Scientist: The target is a cyclase from an Actinomycetes bacterium: MSGHIMATLFIQHDVEDYDIWYAGYVSAEDLRQAHGYISKSLYRLEGSPNTIAAIHTFANRDQAAAFRDDPRLIERMHNIGVIGIPRVELYVEQE

The starting design is a 65-residue minibinder: MTKREKAFEEFKKIFKRYLSGELSDEELEEKAEKLAEKNSKYFNEFTTISGLIFYLAYVASNELR

This is the structural model for those sequences.
């Protein structure tokens, strides 16, 4: 059984076309739900709005790691217009 | 080693040559495409060769950083 210390994935990358990417991001809800994410939030970098940060929270580290390591996430990023190597970093909750 | 593991090790060697400056962007792309096409049957969860290459580059970058 997983612990109840929550975990967050910080995802940052550039996109070729925001509107195309965003439509793809929305459609990826099936993958997020398959991994049981709790919440999501999306940010565009001030001054460089095609640099995107996405934050997803999970009930535990193991669920976050499974999402991080899912090759379907990485392929979908490419297919919806992510360019360059995305940063995908797992942070565990601290008091 | 499995066929997937061997393909990934080959990709990492190519990627190291690129990161060191030995390979141009075009040379990396050509070698990566050939490797991915040769091994695509071992990576059947991917829908495109370019998607497979993107994944291999992502994993290699994280392991070699």
């Amino acid at each position: 059984m997983s612990g109840h210390i929550m975990a967050t994935l910080f995802i940052q990358h550039d996109v070729e076309d925001y509107d195309i990417w965003y439509a793809g991001y929305v459609s990826a809800e099936d993958l997020r739900q398959a991994h049981g994410y709790i919440s999501k939030s999306l940010y565009r970098l001030e001054g460089s709005p095609n640099t995107i940060a996405a934050i997803h929270t999970f009930a535990n580290r193991d669920q976050a790691a499974a999402f991080r390591d899912d090759p379907r996430l990485i392929e979908r990023m490419h297919n919806i217009g992510v360019i360059g190597i995305p940063r995908v970093e797992l942070y565990v909750e601290q008091e | 080693m499995t066929k997937r593991e061997k393909a990934f090790e080959e990709f990492k060697k190519i990627f190291k040559r690129y990161l060191s400056g030995e390979l141009s962007d075009e040379e990396l792309e050509e070698k990566a495409e050939k490797l991915a096409e040769k091994n695509s049957k071992y990576f059947n969860e991917f829908t495109t060769i370019s998607g497979l290459i993107f994944y291999l580059a992502y994993v290699a970058s994280n392991e070699l950083r």

How does it sit?

Colleague: Its third helix and the preceding loop lie against the target. In the loop, Phe46 touches target Pro71 and Glu75, while Thr47 and Thr48 hydrogen-bond to that glutamate. Along the helix, Ser50 hydrogen-bonds to target His78, and Phe54, Tyr55, Tyr58 and Ser61 cover a mostly nonpolar patch including target Ile74, Ile85, Pro86 and Val88. All structures and binding changes here come from computation, not measurement.

Scientist: With F46Y+T47E+Y55A+V59H, is binding tightened or loosened?

Colleague: Greatly tightened, the prediction says. Tyr46 keeps the old ring's contacts, and Glu47 keeps the backbone hydrogen bond to target Glu75, though it loses the side-chain one and brings like charges together. Ala55 gives up target Pro71 and only grazes Ile74, while His59 reaches target Asp69 and Ile74, which valine did not. Binder Phe54 gains target Met77, and binder Phe15 and Ala57 replace Ser61 against target Ile85. Removing the bulky Tyr55 may let the helix settle better, but no mutation is isolated. This design becomes the parent sequence.

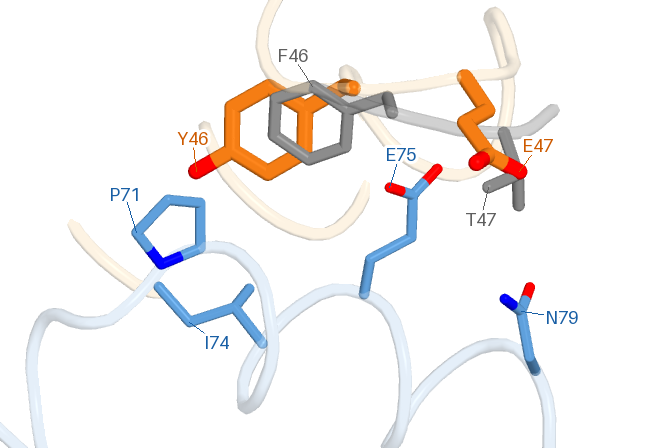
F46Y+T47E near target Pro71, Ile74, Glu75 and Asn79, with old side chains gray, new ones orange and target residues blue. Only one of the repeated predictions is pictured each time, with dashes for its possible hydrogen bonds; the discussion ignores those that don't recur across predictions.

Scientist: Which way does S50D+S61A shift affinity?

Colleague: Upward; predicted affinity rises. Asp50 still rests against target His78 but loses serine's hydrogen bond, and Ala61 just brushes target Ile85, as serine did. Binder Thr48 gains a side-chain hydrogen bond to target Glu75. That bond may help, as may alanine's preference for helices. Both mutations join the parent sequence.

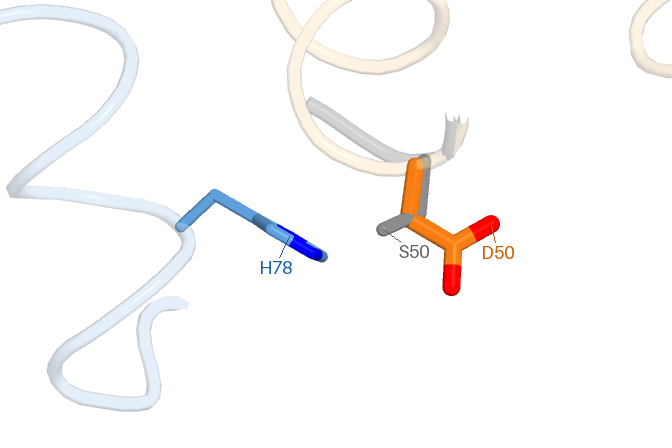
S50D beside target His78.

Scientist: Would Y46N+T48R make the binder hold on more firmly?

Colleague: No, far less firmly in the model, which finds no reliable binding position. In the parent sequence, Tyr46 covers target Pro71 and Glu75, and Thr48 hydrogen-bonds to Glu75. Arginine might seem a natural partner for glutamate, but it probably cannot copy threonine's short-range geometry, and asparagine offers less surface than a ring.

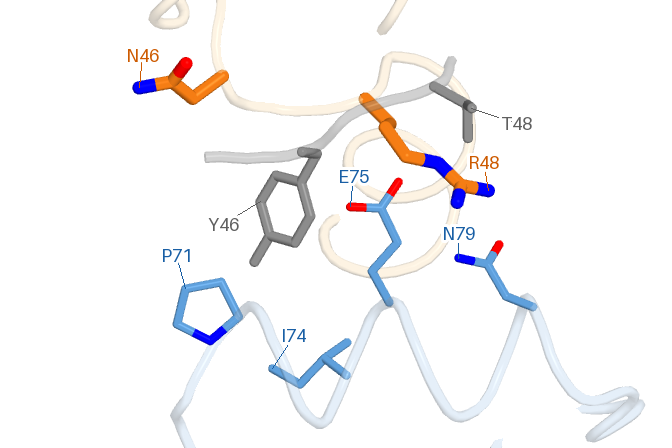
Y46N+T48R laid onto the parent sequence's pose, near target Pro71, Ile74, Glu75 and Asn79.

Scientist: Does E45Y+Y46N+E47A+Y58G tighten or loosen binding?

Colleague: It is predicted to loosen it sharply, leaving no trustworthy placement. The original residues 45 to 47 line target Pro71 and Glu75. Tyr58, on the third helix, hydrogen-bonds to the backbone of target Arg68 and lies against Ile74, Met77, Pro86 and Val88. Glycine removes that side chain and tends to weaken helices, though the loop mutations may share the blame.

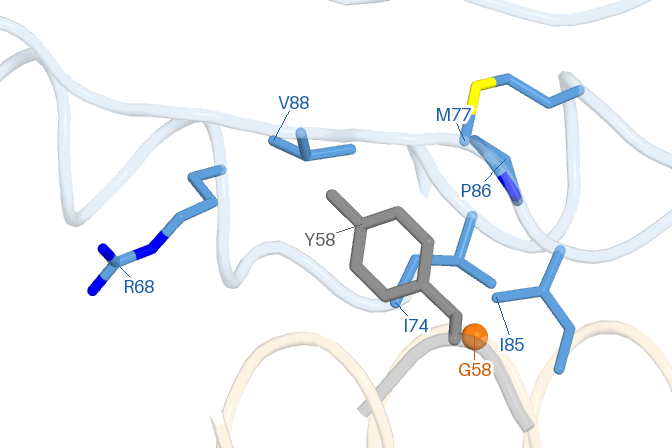
Y58G near target Arg68, Ile74, Met77, Pro86 and Val88.

Scientist: Where does affinity go with Y58M+R65N?

Colleague: Steeply downward, by the computation. Met58 still touches target Ile74, Pro86 and Val88, but loses Met77 and the hydrogen bond to Arg68. Binder His59 also slips off target Ile74. At the binder's tail, Asn65 drops arginine's contact with target Arg87, along with a like-charge pairing. That relief does not rescue the design, suggesting that position 58 needs more than a greasy side chain.

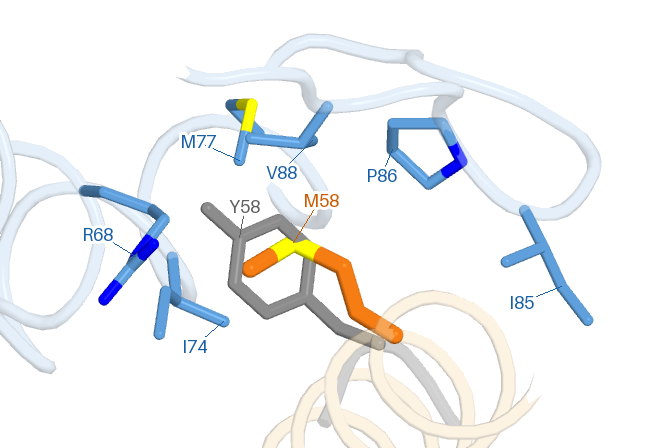
Y58M near target Arg68, Ile74, Met77, Pro86 and Val88.

Scientist: Would the grip be firmer with Y46Q+E47N?

Colleague: No, the expected grip is much weaker, and the placement becomes uncertain. Asn47 removes the negative charge beside target Glu75, which should be welcome, but Gln46 removes the ring over target Pro71. Aromatic rings stack well against proline, so that loss is the likelier cause.

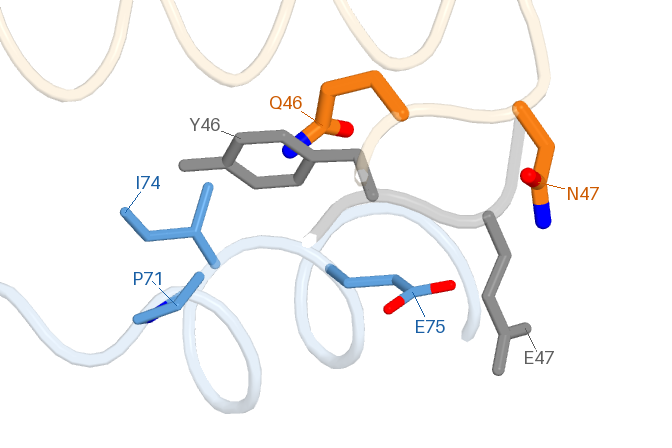
Y46Q+E47N near target Pro71, Ile74 and Glu75.

Scientist: Is binding tighter or looser with L19Q+L35F?

Colleague: Tighter, as modelled. These positions lie in the binder's first and second helices, and neither steadily touches the target before or after. Elsewhere, binder Asn62 gains target Arg87 as Arg65 lets go of it, binder Leu64 gains target Arg68, and binder His59 loses target Asp69. The helices may repack subtly, but the contacts give no direct explanation. Both mutations enter the parent sequence.

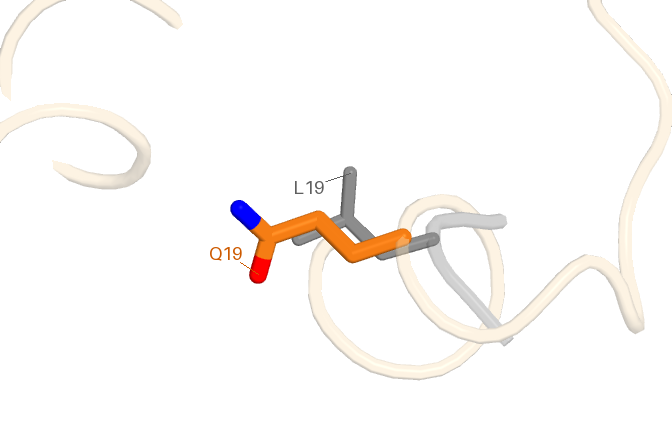
L19Q, with no target residue close enough to draw.

Scientist: In which direction does F15V+A57Q move affinity?

Colleague: Down, with a large predicted drop. Phe15 reaches from the first helix to target Ile85, and the shorter valine loses that contact. Gln57, on the third helix, touches Ile85 as alanine did. Despite some new contacts, binder Asp50, Phe54 and Tyr58 lose target His78, Val82 and Met77 respectively, suggesting a shift across the patch.

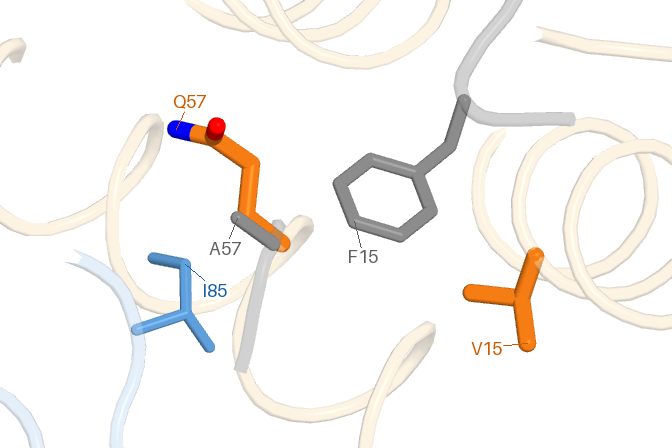
F15V+A57Q beside target Ile85.

Scientist: Would S40K+E63D give a firmer hold?

Colleague: No, the modelled hold is about as firm as before. Position 40, in the second helix, and position 63, in the tail, make no lasting target contact with either side chain. The parent sequence stays.

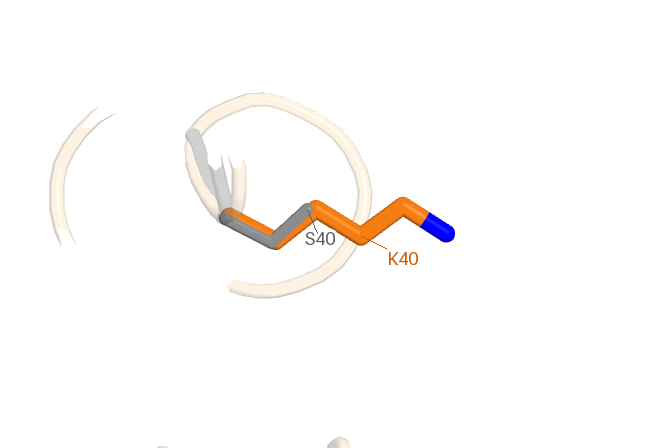
S40K, with no target residue close enough to draw.

Scientist: With N44D+A57Q, does binding tighten or loosen?

Colleague: Seemingly neither, in the prediction. Loop position 44 stays clear of the target, Gln57 keeps the contact with target Ile85, and binder Tyr46 picks up target Ile74. Since glutamine appears tolerated here, F15V probably drove the earlier drop. Neither mutation is kept.

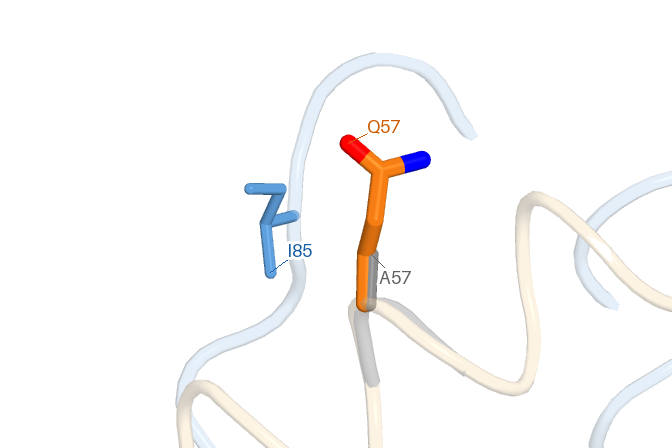
A57Q beside target Ile85.

Scientist: What does A55Y+Y58Q do to affinity?

Colleague: Predicted affinity falls steeply, and no dependable arrangement emerges. Tyr55 restores bulk where alanine only skims target Ile74, while Gln58 removes the ring spanning target Ile74, Met77, Pro86 and Val88. Glutamine can hydrogen-bond, but is a poor match for that nonpolar surface. Either mutation could contribute.

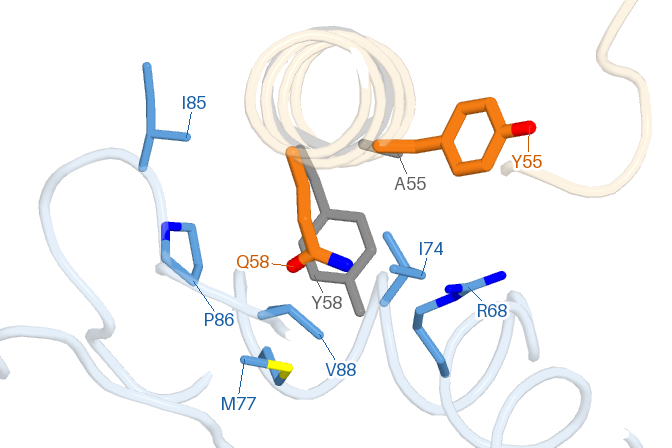
A55Y+Y58Q near target Arg68, Ile74, Met77, Pro86 and Val88.

Scientist: Would the binder cling more firmly with E45H+F54V?

Colleague: No, much less firmly by prediction, with its position left in doubt. Glu45 only meets target Pro71, whereas Phe54 sits centrally among target Ile74, Met77, His78, Val82 and Pro86. Valine is nonpolar too, but probably too short to fill that space, making it the stronger suspect.

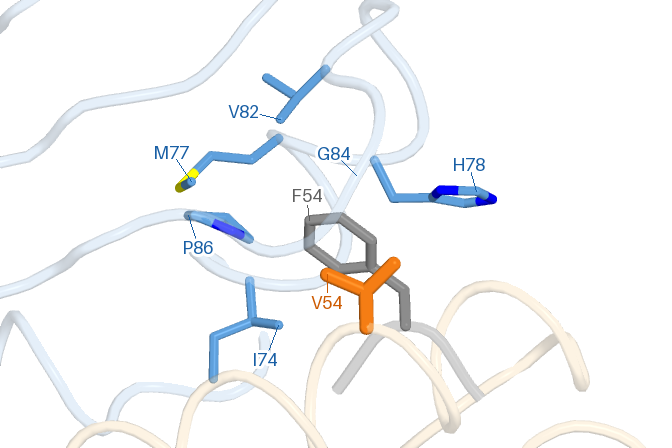
F54V near target Ile74, Met77, His78, Val82 and Pro86.

Scientist: Does Y46L+E47A+D50L+F54R strengthen or weaken binding?

Colleague: It weakens computed binding greatly, and the model cannot place the binder convincingly. The mutations remove the ring over target Pro71, trim the side chain near Glu75, change the partner of His78 and put a charge where binder Phe54 sat. Burying arginine among nonpolar residues is plausibly costly, but the effects cannot be separated.

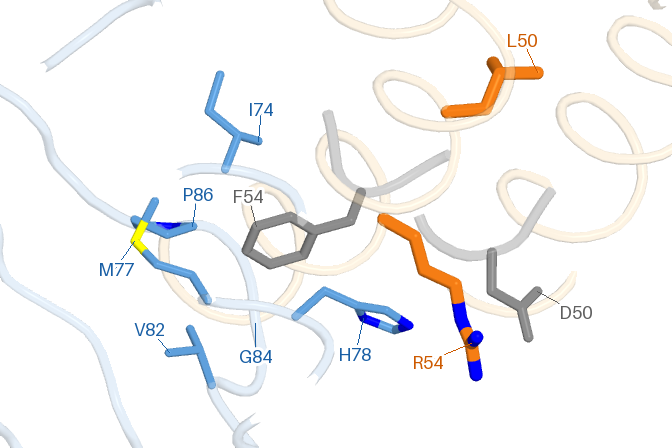
D50L+F54R laid onto the parent sequence's pose, near target Ile74, Met77, His78, Val82 and Pro86.

Scientist: Which way does affinity move with S40K+A57Q?

Colleague: Neither way; expected affinity is about unchanged. Lys40 stays off the target and Gln57 again touches target Ile85. Binder Asn62 loses its hydrogen bonds to the backbone of target Pro86 and Val88, and its contact with Arg87, while binder Tyr46 and His59 gain target Ile74 and Asp69. Those bonds may therefore be dispensable, or offset. The parent sequence is retained.

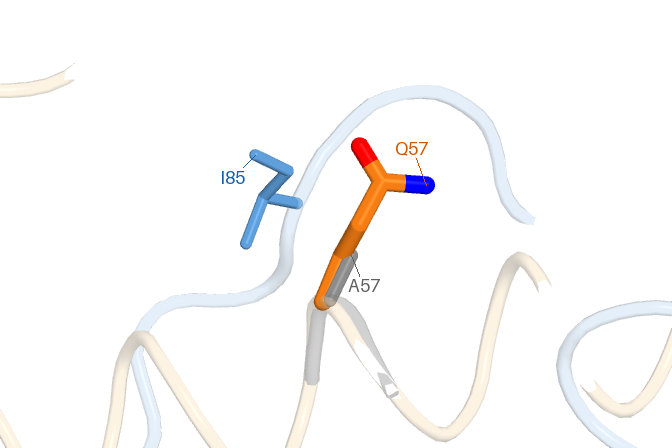
A57Q next to target Ile85.

Scientist: Would F54T+N62Y hold the target more firmly?

Colleague: No, the predicted hold is far weaker, with no credible pose. Thr54 puts a small polar group in place of the central ring. Tyr62, at the end of the third helix, replaces the asparagine that fits against target Pro86, Arg87 and Val88. It may crowd that strand, though losing Phe54 could be enough.

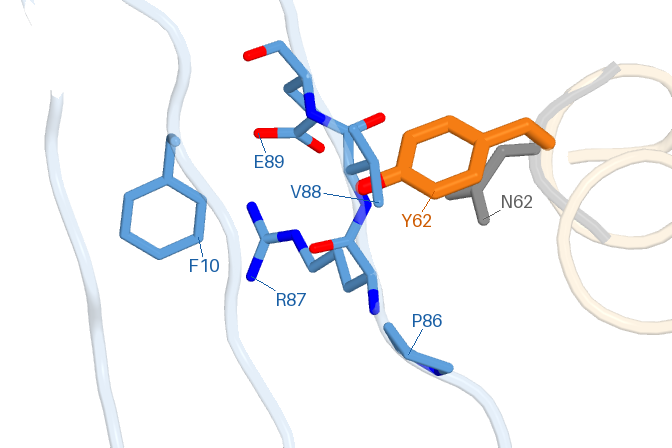
N62Y laid onto the parent sequence's pose, near target Phe10, Pro86, Arg87, Val88 and Glu89.

Scientist: Is binding tightened or loosened by F15W+E47A?

Colleague: Loosened, the model suggests. Trp15, although larger, makes only glancing contact with target Ile85. Ala47 keeps the backbone hydrogen bond to target Glu75 and removes the like charge, yet binder Thr48 loses its side-chain bond there. Binder Asp50 and Asn62 also lose target His78 and Arg87. Fit seems to matter more than size or charge relief.

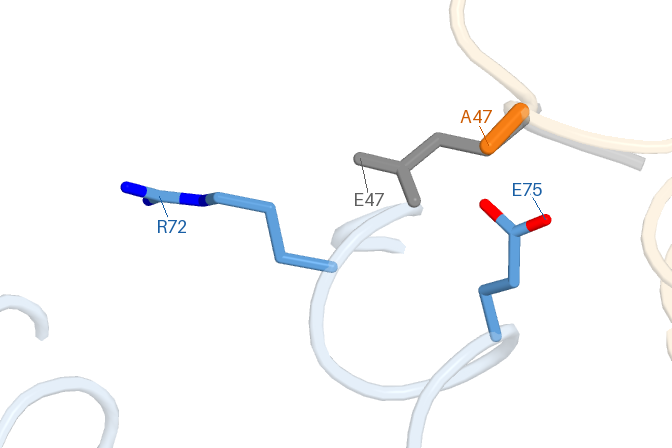
E47A near target Arg72 and Glu75.

Scientist: How does H59W+L64M shift affinity?

Colleague: Far downward, as predicted. On the third helix, His59 only brushes target Asp69 and Ile74, whereas Trp59 settles against Ile74. In the tail, Met64 loses leucine's contact with target Arg68. That loss or tryptophan's bulk might matter, but the contacts do not explain so large a drop.

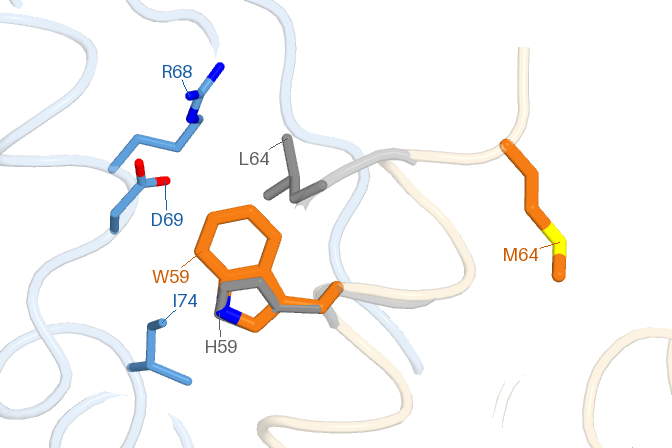
H59W+L64M near target Arg68, Asp69 and Ile74.

Scientist: Would the hold be firmer with G51I+Y58F?

Colleague: No, the computed hold is much weaker, and the placement is unreliable. Gly51, on the third helix, lies just off target Glu75 and His78, where isoleucine may not fit. Phe58 keeps the ring but lacks the hydroxyl that bonds to the backbone of target Arg68. Crowding, the missing bond or both could be responsible.

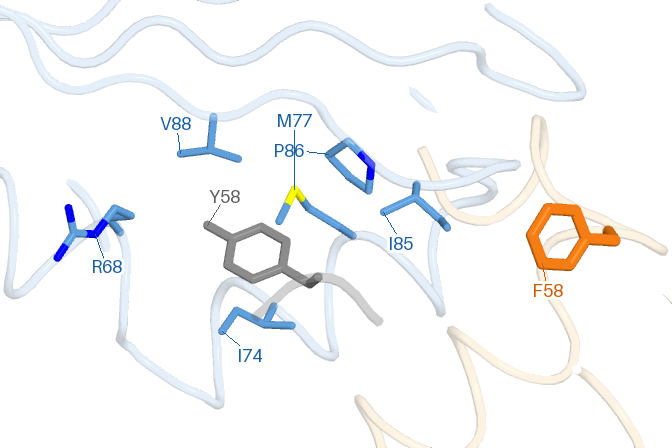
Y58F laid onto the parent sequence's pose, near target Arg68, Ile74, Met77, Pro86 and Val88.

Scientist: Which design comes out best overall?

Colleague: The one carrying F46Y+T47E+Y55A+V59H, S50D+S61A and L19Q+L35F. It has a confidently modelled interface and is predicted to bind far better than the start: MTKREKAFEEFKKIFKRYQSGELSDEELEEKAEKFAEKNSKYFNEYETIDGLIFALAYHAANELR

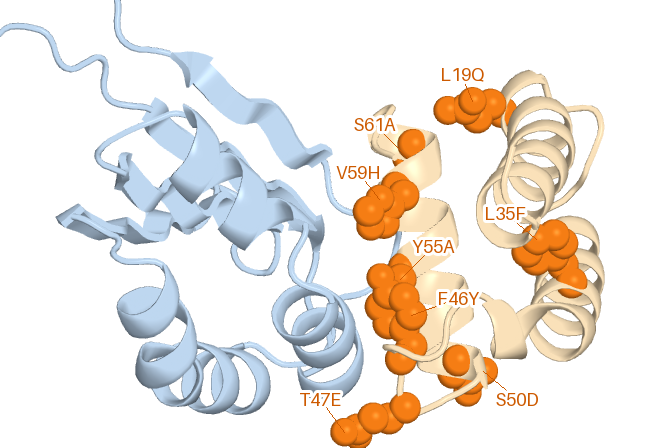
The whole final complex, with the target pale blue, the binder pale orange and side chains that differ from the start as orange spheres.

Scientist: What does this target want from a binder?

Colleague: The predictions favor aromatic side chains at the center: Phe54 among target Ile74, Met77, His78, Val82 and Pro86, and Tyr58 beside it, with its hydroxyl reaching the backbone of target Arg68. They also favor a ring at binder position 46 over target Pro71, phenylalanine at 15 against target Ile85, and a loop whose backbone and Thr48 hydrogen-bond to target Glu75.

The best design keeps binder positions 51, 55 and 61 small, with Asp50 at target His78 and Leu64 at target Arg68, while binder positions 40, 44, 57 and 63 tolerate the substitutions tried. Because mutations come in groups, individual roles remain inferences. Still, the predictions argue against shrinking the aromatic anchors or making them polar, adding bulk at 51 or 59, and sacrificing packing to relieve a like-charge pair.